# Shaping a minibinder for CheY

The target is the chemotaxis response regulator CheY from Gammaproteobacteria.

Target sequence: MKNALIIDDNAVIREVLRQILMTMDFTRIIDAPNGRLGLQHAIYDQVDVVFLDLELPDIHGISLLSQLKEACTAPVVVITSHSTRENLQQAIQAGAAGFITKPFFGQKIADVLQKLRKRTTNVA

Starting binder: SVEELVEEAKKEGDENLYQIYGFALFLVKLKKLSEEEGEKVAKKSARRYFRELKEKGLKEPEERQLLAFQVAKSEVEKVLKSR

Predicted starting complex, target first:
Amino acid sequence: MKNALIIDDNAVIREVLRQILMTMDFTRIIDAPNGRLGLQHAIYDQVDVVFLDLELPDIHGISLLSQLKEACTAPVVVITSHSTRENLQQAIQAGAAGFITKPFFGQKIADVLQKLRKRTTNVA
Amino acid sequence: SVEELVEEAKKEGDENLYQIYGFALFLVKLKKLSEEEGEKVAKKSARRYFRELKEKGLKEPEERQLLAFQVAKSEVEKVLKSR
Repeated sequence: MKNALIIDDNAVIREVLRQILMTMDFTRIIDAPNGRLGLQHAIYDQVDVVFLDLELPDIHGISLLSQLKEACTAPVVVITSHSTRENLQQAIQAGAAGFITKPFFGQKIADVLQKLRKRTTNVA
Repeated sequence: SVEELVEEAKKEGDENLYQIYGFALFLVKLKKLSEEEGEKVAKKSARRYFRELKEKGLKEPEERQLLAFQVAKSEVEKVLKSR
């Protein structure tokens, strides 16, 4: 995994995640401040993993998760401050590959990515 | 151990301390520092983090989180360079 797409309207959160991912051998981090730009990147760019905030200014997050799964083959990891049982269940039903609550730490990101790398290896 | 520092900060409800120790733990594990090196770096990172928080007057949680990661990364890198 070398290319990540971050979809979150908070520029500082995107920078935190960018810096964490760069310690983990990612070479390209694509920023999207809203759902429409996120979807555009998922369609037109090479993306190995998507990090998605459910709270976006333009598109309902679970709806966008579904659209991302149709637009690309990359696993989608949800990162959100709203970790209700309903949001978790809806994210799983929509095909989320992981679910992380804010505030997040590098170890949780690393654990999720390790699991995704195992799945990719086994499927290939 | 750094894991104990993280758990104590969490139990005490000290969100800023939890942030800096959590990032220190991540980097200590990632760079495979010894338990002794890790504890030293975590405590040093916390002292620097609180000093810089006060100096910069950061109020937003995400700004504090970014600073915490940057401080912890810088202190771990110093240890790696001193080897």

Every structure and outcome here is a model's prediction rather than a laboratory measurement.

## Where binder helices 2 and 4 meet the target

Round 1. What does Y18Q+F69Y do? Binder Y18 rests against target F105, and binder F69 against target Q19, I20 and T23.

Result: The predicted effect is positive, and this design becomes the current lead. Q18 only grazes F105, while Y69 keeps its contacts with target Q19 and I20 and hydrogen-bonds to T23, which binder K73 no longer touches. Adding a hydroxyl while keeping the ring may suit this partly polar patch, though either change could be responsible.

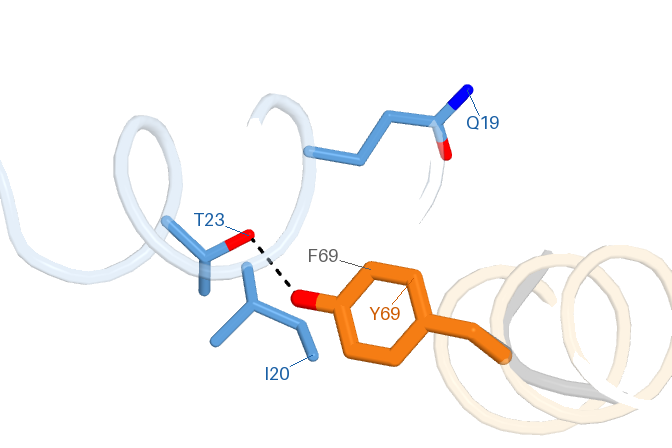
F69Y beside target Q19, I20 and T23, with the old side chain gray, the new one orange and the target's residues blue. These views use one predicted model apiece and draw its polar contacts as dashes; the description keeps to bonds found in a majority of the models.

Round 2. How does Q19N+E62I fare? Binder Q19 skims the target loop of P103, F104 and F105. Binder E62 hydrogen-bonds to target N10 and lies against V12 and I13.

Result: The predicted effect is strongly negative, with no reliable placement of the binder. Isoleucine cannot reproduce glutamate's polar contacts, and asparagine has less reach than glutamine; either may matter.

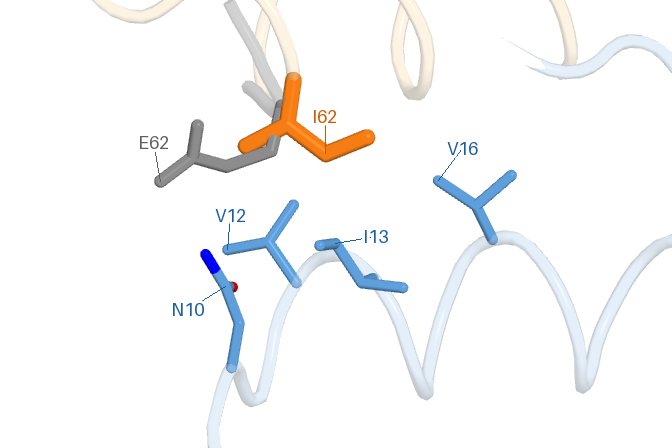
E62I with target N10, V12, I13 and V16.

Round 3. What about Q18Y+Q19F, which puts rings in place of two binder glutamines that brush target F105?

Result: Strongly negative is the prediction, and the binder's position becomes uncertain. The starting design accommodates Y18, so F19 is the likelier culprit.

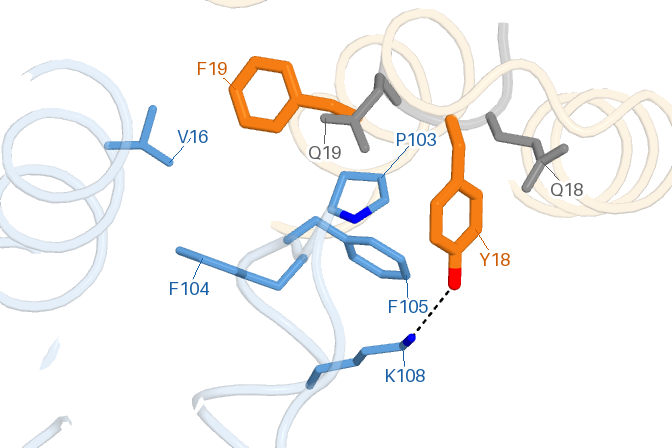
Q18Y+Q19F near target P103, F104 and F105.

Round 4. What follows from Q65I+Q70K on helix 4? Binder Q65 touches target V16 and hydrogen-bonds to the F104 backbone, while binder Q70 just reaches target Q19.

Result: The pair has a large negative predicted effect. I65 touches target V16 and P103 without the hydrogen bond, and K70 stays marginal. The cost could come from isoleucine's shape, the missing bond or the added charge.

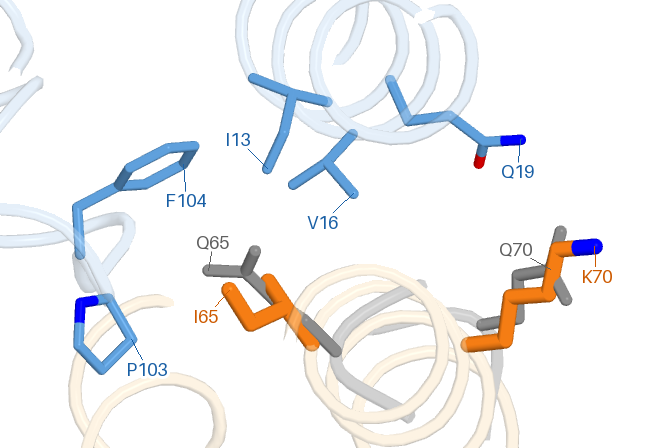
Q65I+Q70K with target V16, Q19, P103 and F104.

Round 5. Does K29H+Q70S make a difference? Binder K29 and Q70 make only glancing contact with target Q107 and Q19, respectively.

Result: The predicted effect is sharply negative, and no dependable complex emerges. Such faint original contacts do not explain the drop.

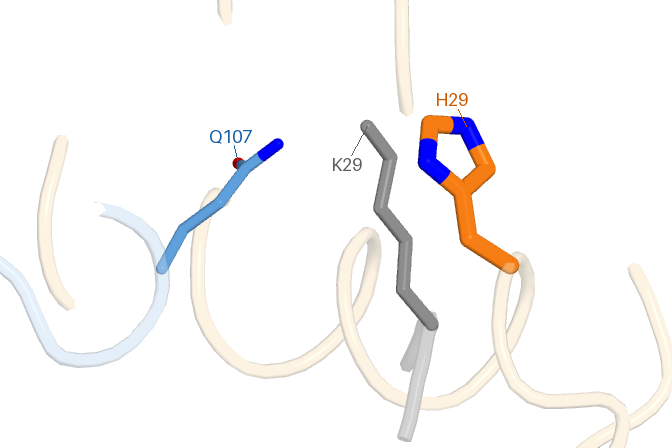
K29H beside target Q107.

Round 6. How does Q65L+Y69F compare? The two binder side chains being replaced hydrogen-bond to the target's F104 backbone and T23, respectively.

Result: The predicted effect is about neutral, and the current lead stays. L65 meets target V16 and F104, and F69 covers target Q19, I20 and T23. Nonpolar packing apparently can stand in for both bonds, so bond loss alone is a poor explanation for round 4.

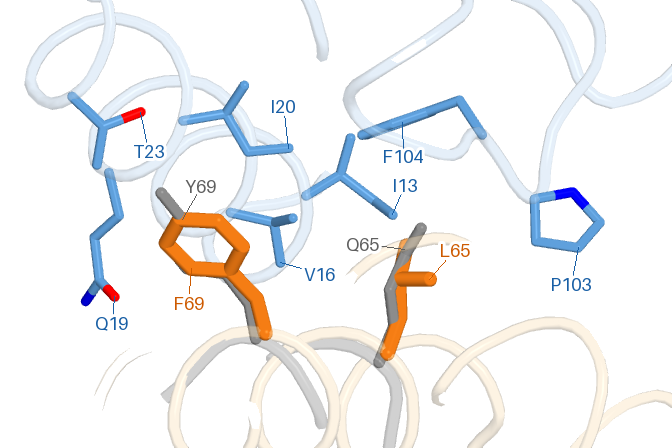
Q65L+Y69F with target V16, Q19, I20, T23 and F104.

## The surface around target I20 and F105

Round 7. What happens with Q19F+F26M? Binder Q19 skims the target loop, while binder F26 nestles among target I20, M24, G106, Q107 and A110.

Result: A strongly negative effect is predicted, with no settled binding position. Flexible methionine may fill this site less well than a flat ring, but Q19F, also present in round 3, could account for the loss.

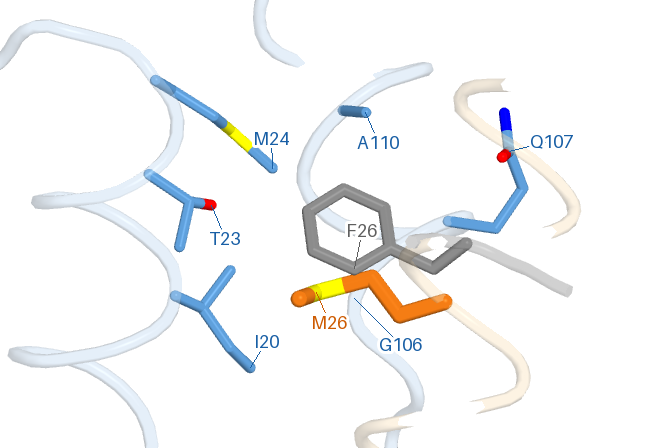
F26M among target I20, M24, G106, Q107 and A110.

Round 8. And Q19Y+Y69M? This adds a ring where binder Q19 brushes the loop and removes the one lying on target Q19 and I20.

Result: The predicted effect is heavily negative, and the binder cannot be placed reliably. Crowding at the loop and loss of Y69's broad contact are both plausible causes.

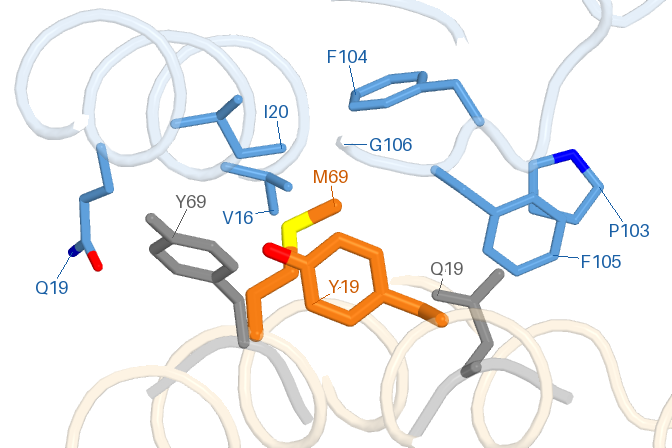
Q19Y+Y69M overlaid on the earlier design's pose, near target Q19, I20, F104 and F105.

Round 9. What comes of F23N+P61S? Binder F23 sits against target I20 and F105, whereas binder P61, on helix 4, has no consistent target contact.

Result: The predicted effect is positive, and both changes join the current lead. N23 still touches F105 and hydrogen-bonds to the target's G106 backbone, while S61 grazes target P103. Binder E15 and Q19 now meet P103, and binder L25 meets target Q107. Binder E62 loses its bond to N10, and binder Q65 leaves V16. A smaller polar side chain may let helix 2 settle against the loop, although its share cannot be separated from that of P61S.

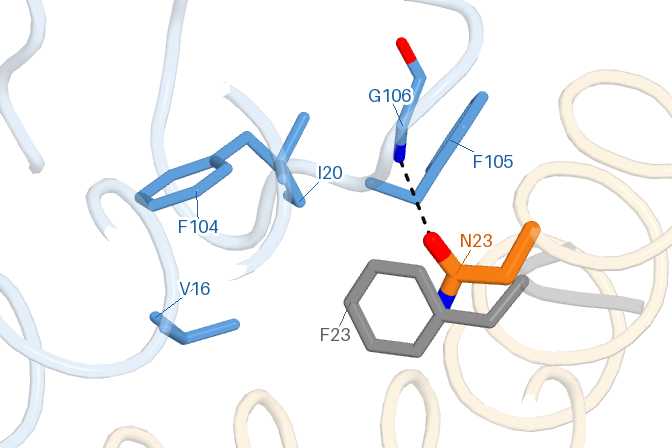
F23N with target I20, F105 and G106.

## The edges of the interface and beyond

Round 10. What does L30T+E62K do? Binder L30 leans on target T23, and binder E62 on target N10, V12 and I13.

Result: Its predicted effect is strongly negative. T30 hardly reaches T23, K62 has no lasting target contact, and binder E63 loses V12. The charge reversal may dislodge this end of helix 4, with the shorter threonine possibly adding to the cost.

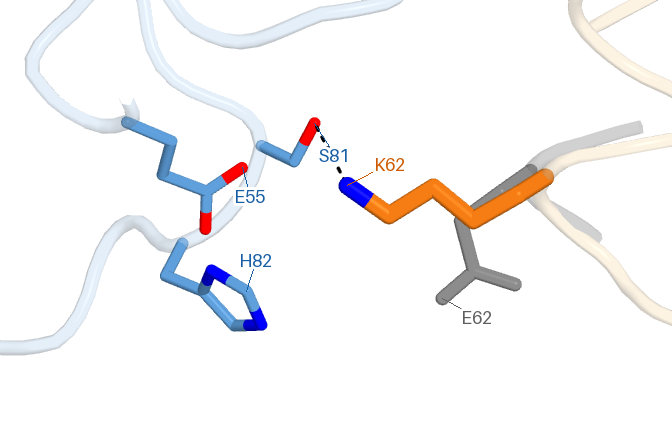
E62K with the old binder overlaid on the new pose, near target E55, S81 and H82.

Round 11. How about Q18Y+L30T, where binder Q18 brushes target F105 and binder L30 rests on target T23?

Result: The prediction is a large negative effect, without a trustworthy complex. Sharing L30T with round 10 suggests that leucine's nonpolar reach matters, but neither round isolates it.

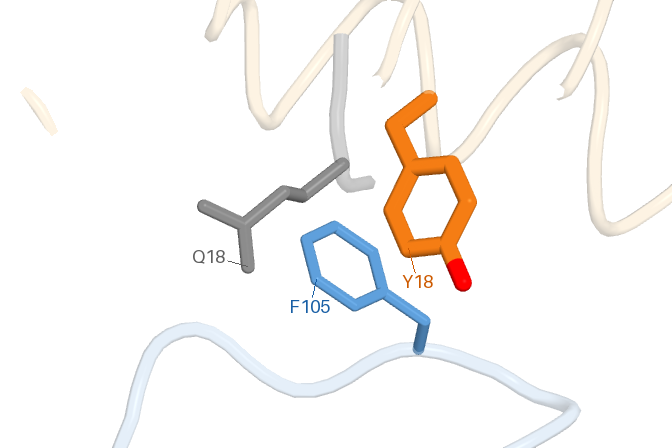
Q18Y beside target F105.

Round 12. What is the effect of E12K+L17K? Neither binder E12, on helix 1, nor binder L17, on helix 2, steadily touches the target.

Result: The predicted effect is positive, and the current lead takes both lysines. Neither makes steady target contact. Binder Q19 trades its packing against P103 for a hydrogen bond to the target's F104 backbone, and binder Y69 gains one to the backbone of target Q19. The benefit is presumably indirect, perhaps through overall charge or helix positioning.

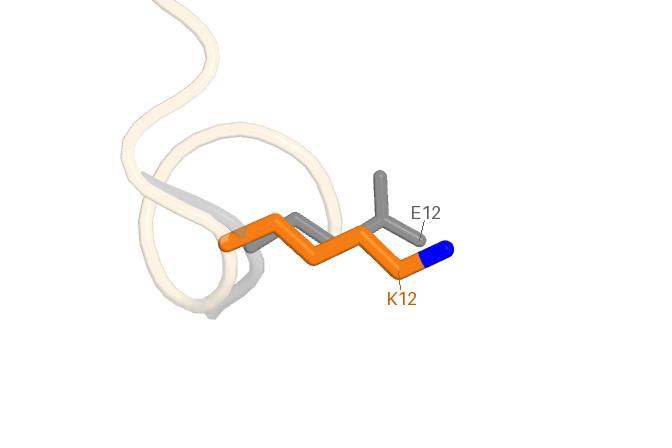
E12K, with no target residue near enough to draw.

Round 13. How does S61I+E62L turn out? Binder S61 grazes target P103, and binder E62 lies against target N10, V12 and I13.

Result: The predicted effect is sharply negative, leaving the binder's placement unresolved. Together with rounds 2 and 10, this suggests that position 62 prefers glutamate despite its nonpolar neighbors, though a second change clouds each case.

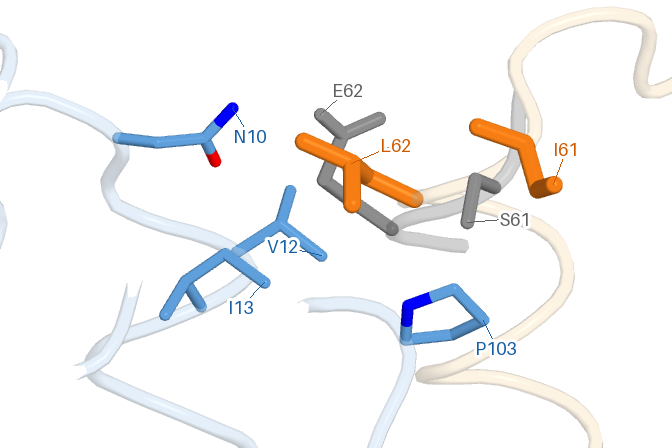
S61I+E62L with target N10, V12, I13 and P103.

## The patch between target I20 and Q107

Round 14. What happens with G22L+F26V? Binder G22 lightly touches target F105 and Q107. Binder F26 contacts target I20, T23, M24, G106, Q107 and A110, and its backbone hydrogen-bonds to Q107.

Result: A strongly negative effect is predicted, with no convincing docked arrangement. Leucine may crowd the space that glycine leaves open, and valine is probably too short to replace the ring.

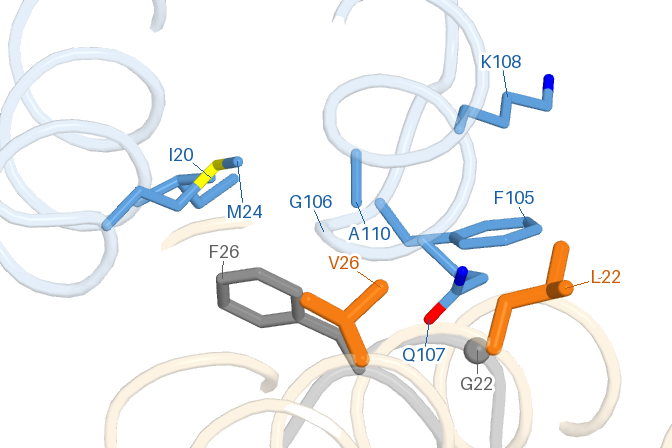
G22L+F26V overlaid on the earlier design's pose, near target I20, M24, F105 and Q107.

Round 15. What about L25H+F26H, which replaces the binder leucine resting on target Q107 and the neighboring ring that reaches target I20 and M24?

Result: The predicted effect is heavily negative. H25 only brushes Q107. H26 keeps target M24, G106 and Q107 but loses I20, T23, A110 and the backbone bond, and binder Q19 loses its bond to F104. A smaller, more polar ring seems a poor fit for this largely hydrophobic site.

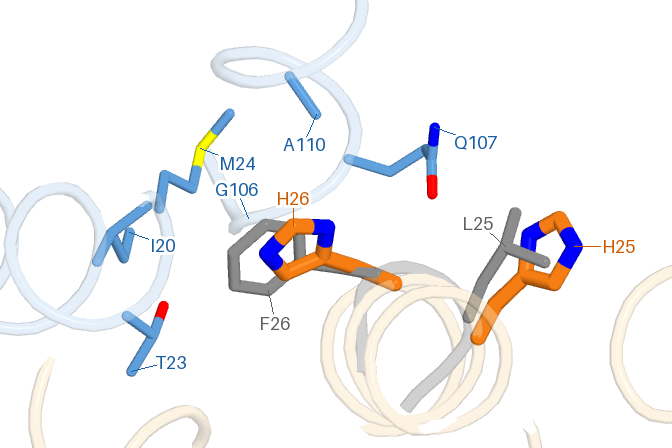
L25H+F26H with target I20, T23, M24, Q107 and A110.

Round 16. How does Q19F+Y69Q fare? Binder Q19 bonds to the target's F104 backbone. Binder Y69 covers target Q19 and I20 and bonds to T23 and the target Q19 backbone.

Result: The pair's predicted effect is strongly negative, and the complex is uncertain. Phenylalanine's side chain cannot make the loop hydrogen bond, and glutamine lacks tyrosine's flat surface, so both may contribute.

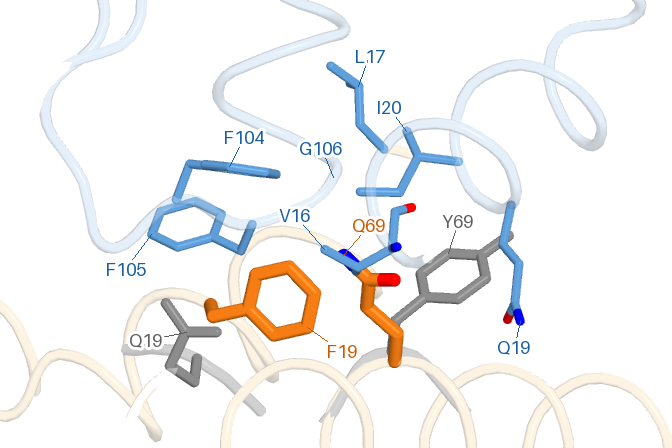
Q19F+Y69Q overlaid on the earlier design's pose, near target Q19, I20, F104 and F105.

Round 17. What does F26P+K29N do? Binder F26 fills the site between target I20 and Q107, and binder K29 just reaches Q107.

Result: The predicted effect is sharply negative, with no reliable binding position. Proline removes the ring and probably distorts helix 2; the part played by K29N is unclear.

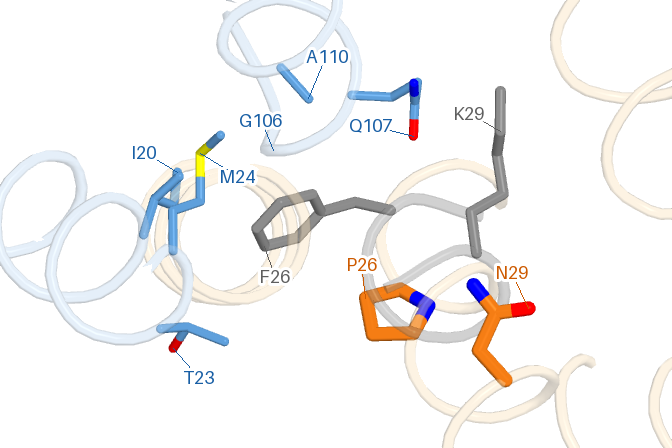
F26P+K29N overlaid on the earlier design's pose, near target I20, M24, Q107 and A110.

## The interface as a whole

The best design carries E12K+L17K+Y18Q+F23N+P61S+F69Y. Their combined predicted effect relative to the start is strongly positive, and the interface is modelled with confidence.

Final binder: SVEELVEEAKKKGDENKQQIYGNALFLVKLKKLSEEEGEKVAKKSARRYFRELKEKGLKESEERQLLAYQVAKSEVEKVLKSR

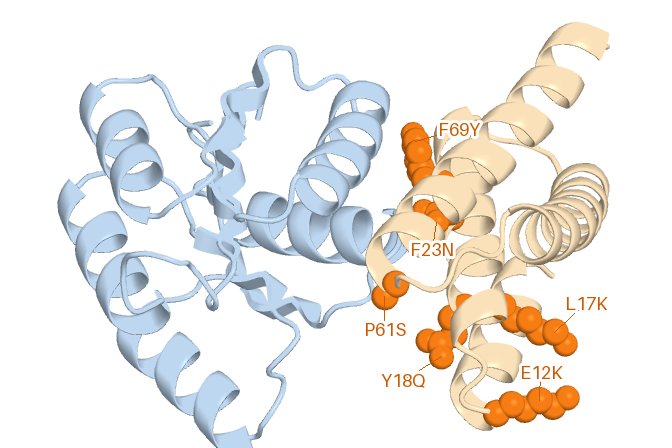
The final complex, with the target pale blue, the binder pale orange and side chains that differ from the start as orange spheres.

The predictions favor a binder built around two aromatic side chains: phenylalanine at 26, among target I20, M24 and A110, and tyrosine or phenylalanine at 69, over target Q19, I20 and T23. Binder L25, L30 and L66 extend the packing to target Q107, T23 and V16, respectively. Along the target backbone at F104 and G106, they favor the amides of binder Q19, N23 and Q65, although leucine appears acceptable at 65. Glutamate is the preferred residue at binder 62, beside target N10, V12 and I13, and the lysine pair at binder 12 and 17 helps without steady target contact.

The predictions argue against rings at binder 19, replacing F26 or E62, shortening L30 and removing the ring at 69. Because every change is tested with a partner, these preferences are inferences from recurring patterns.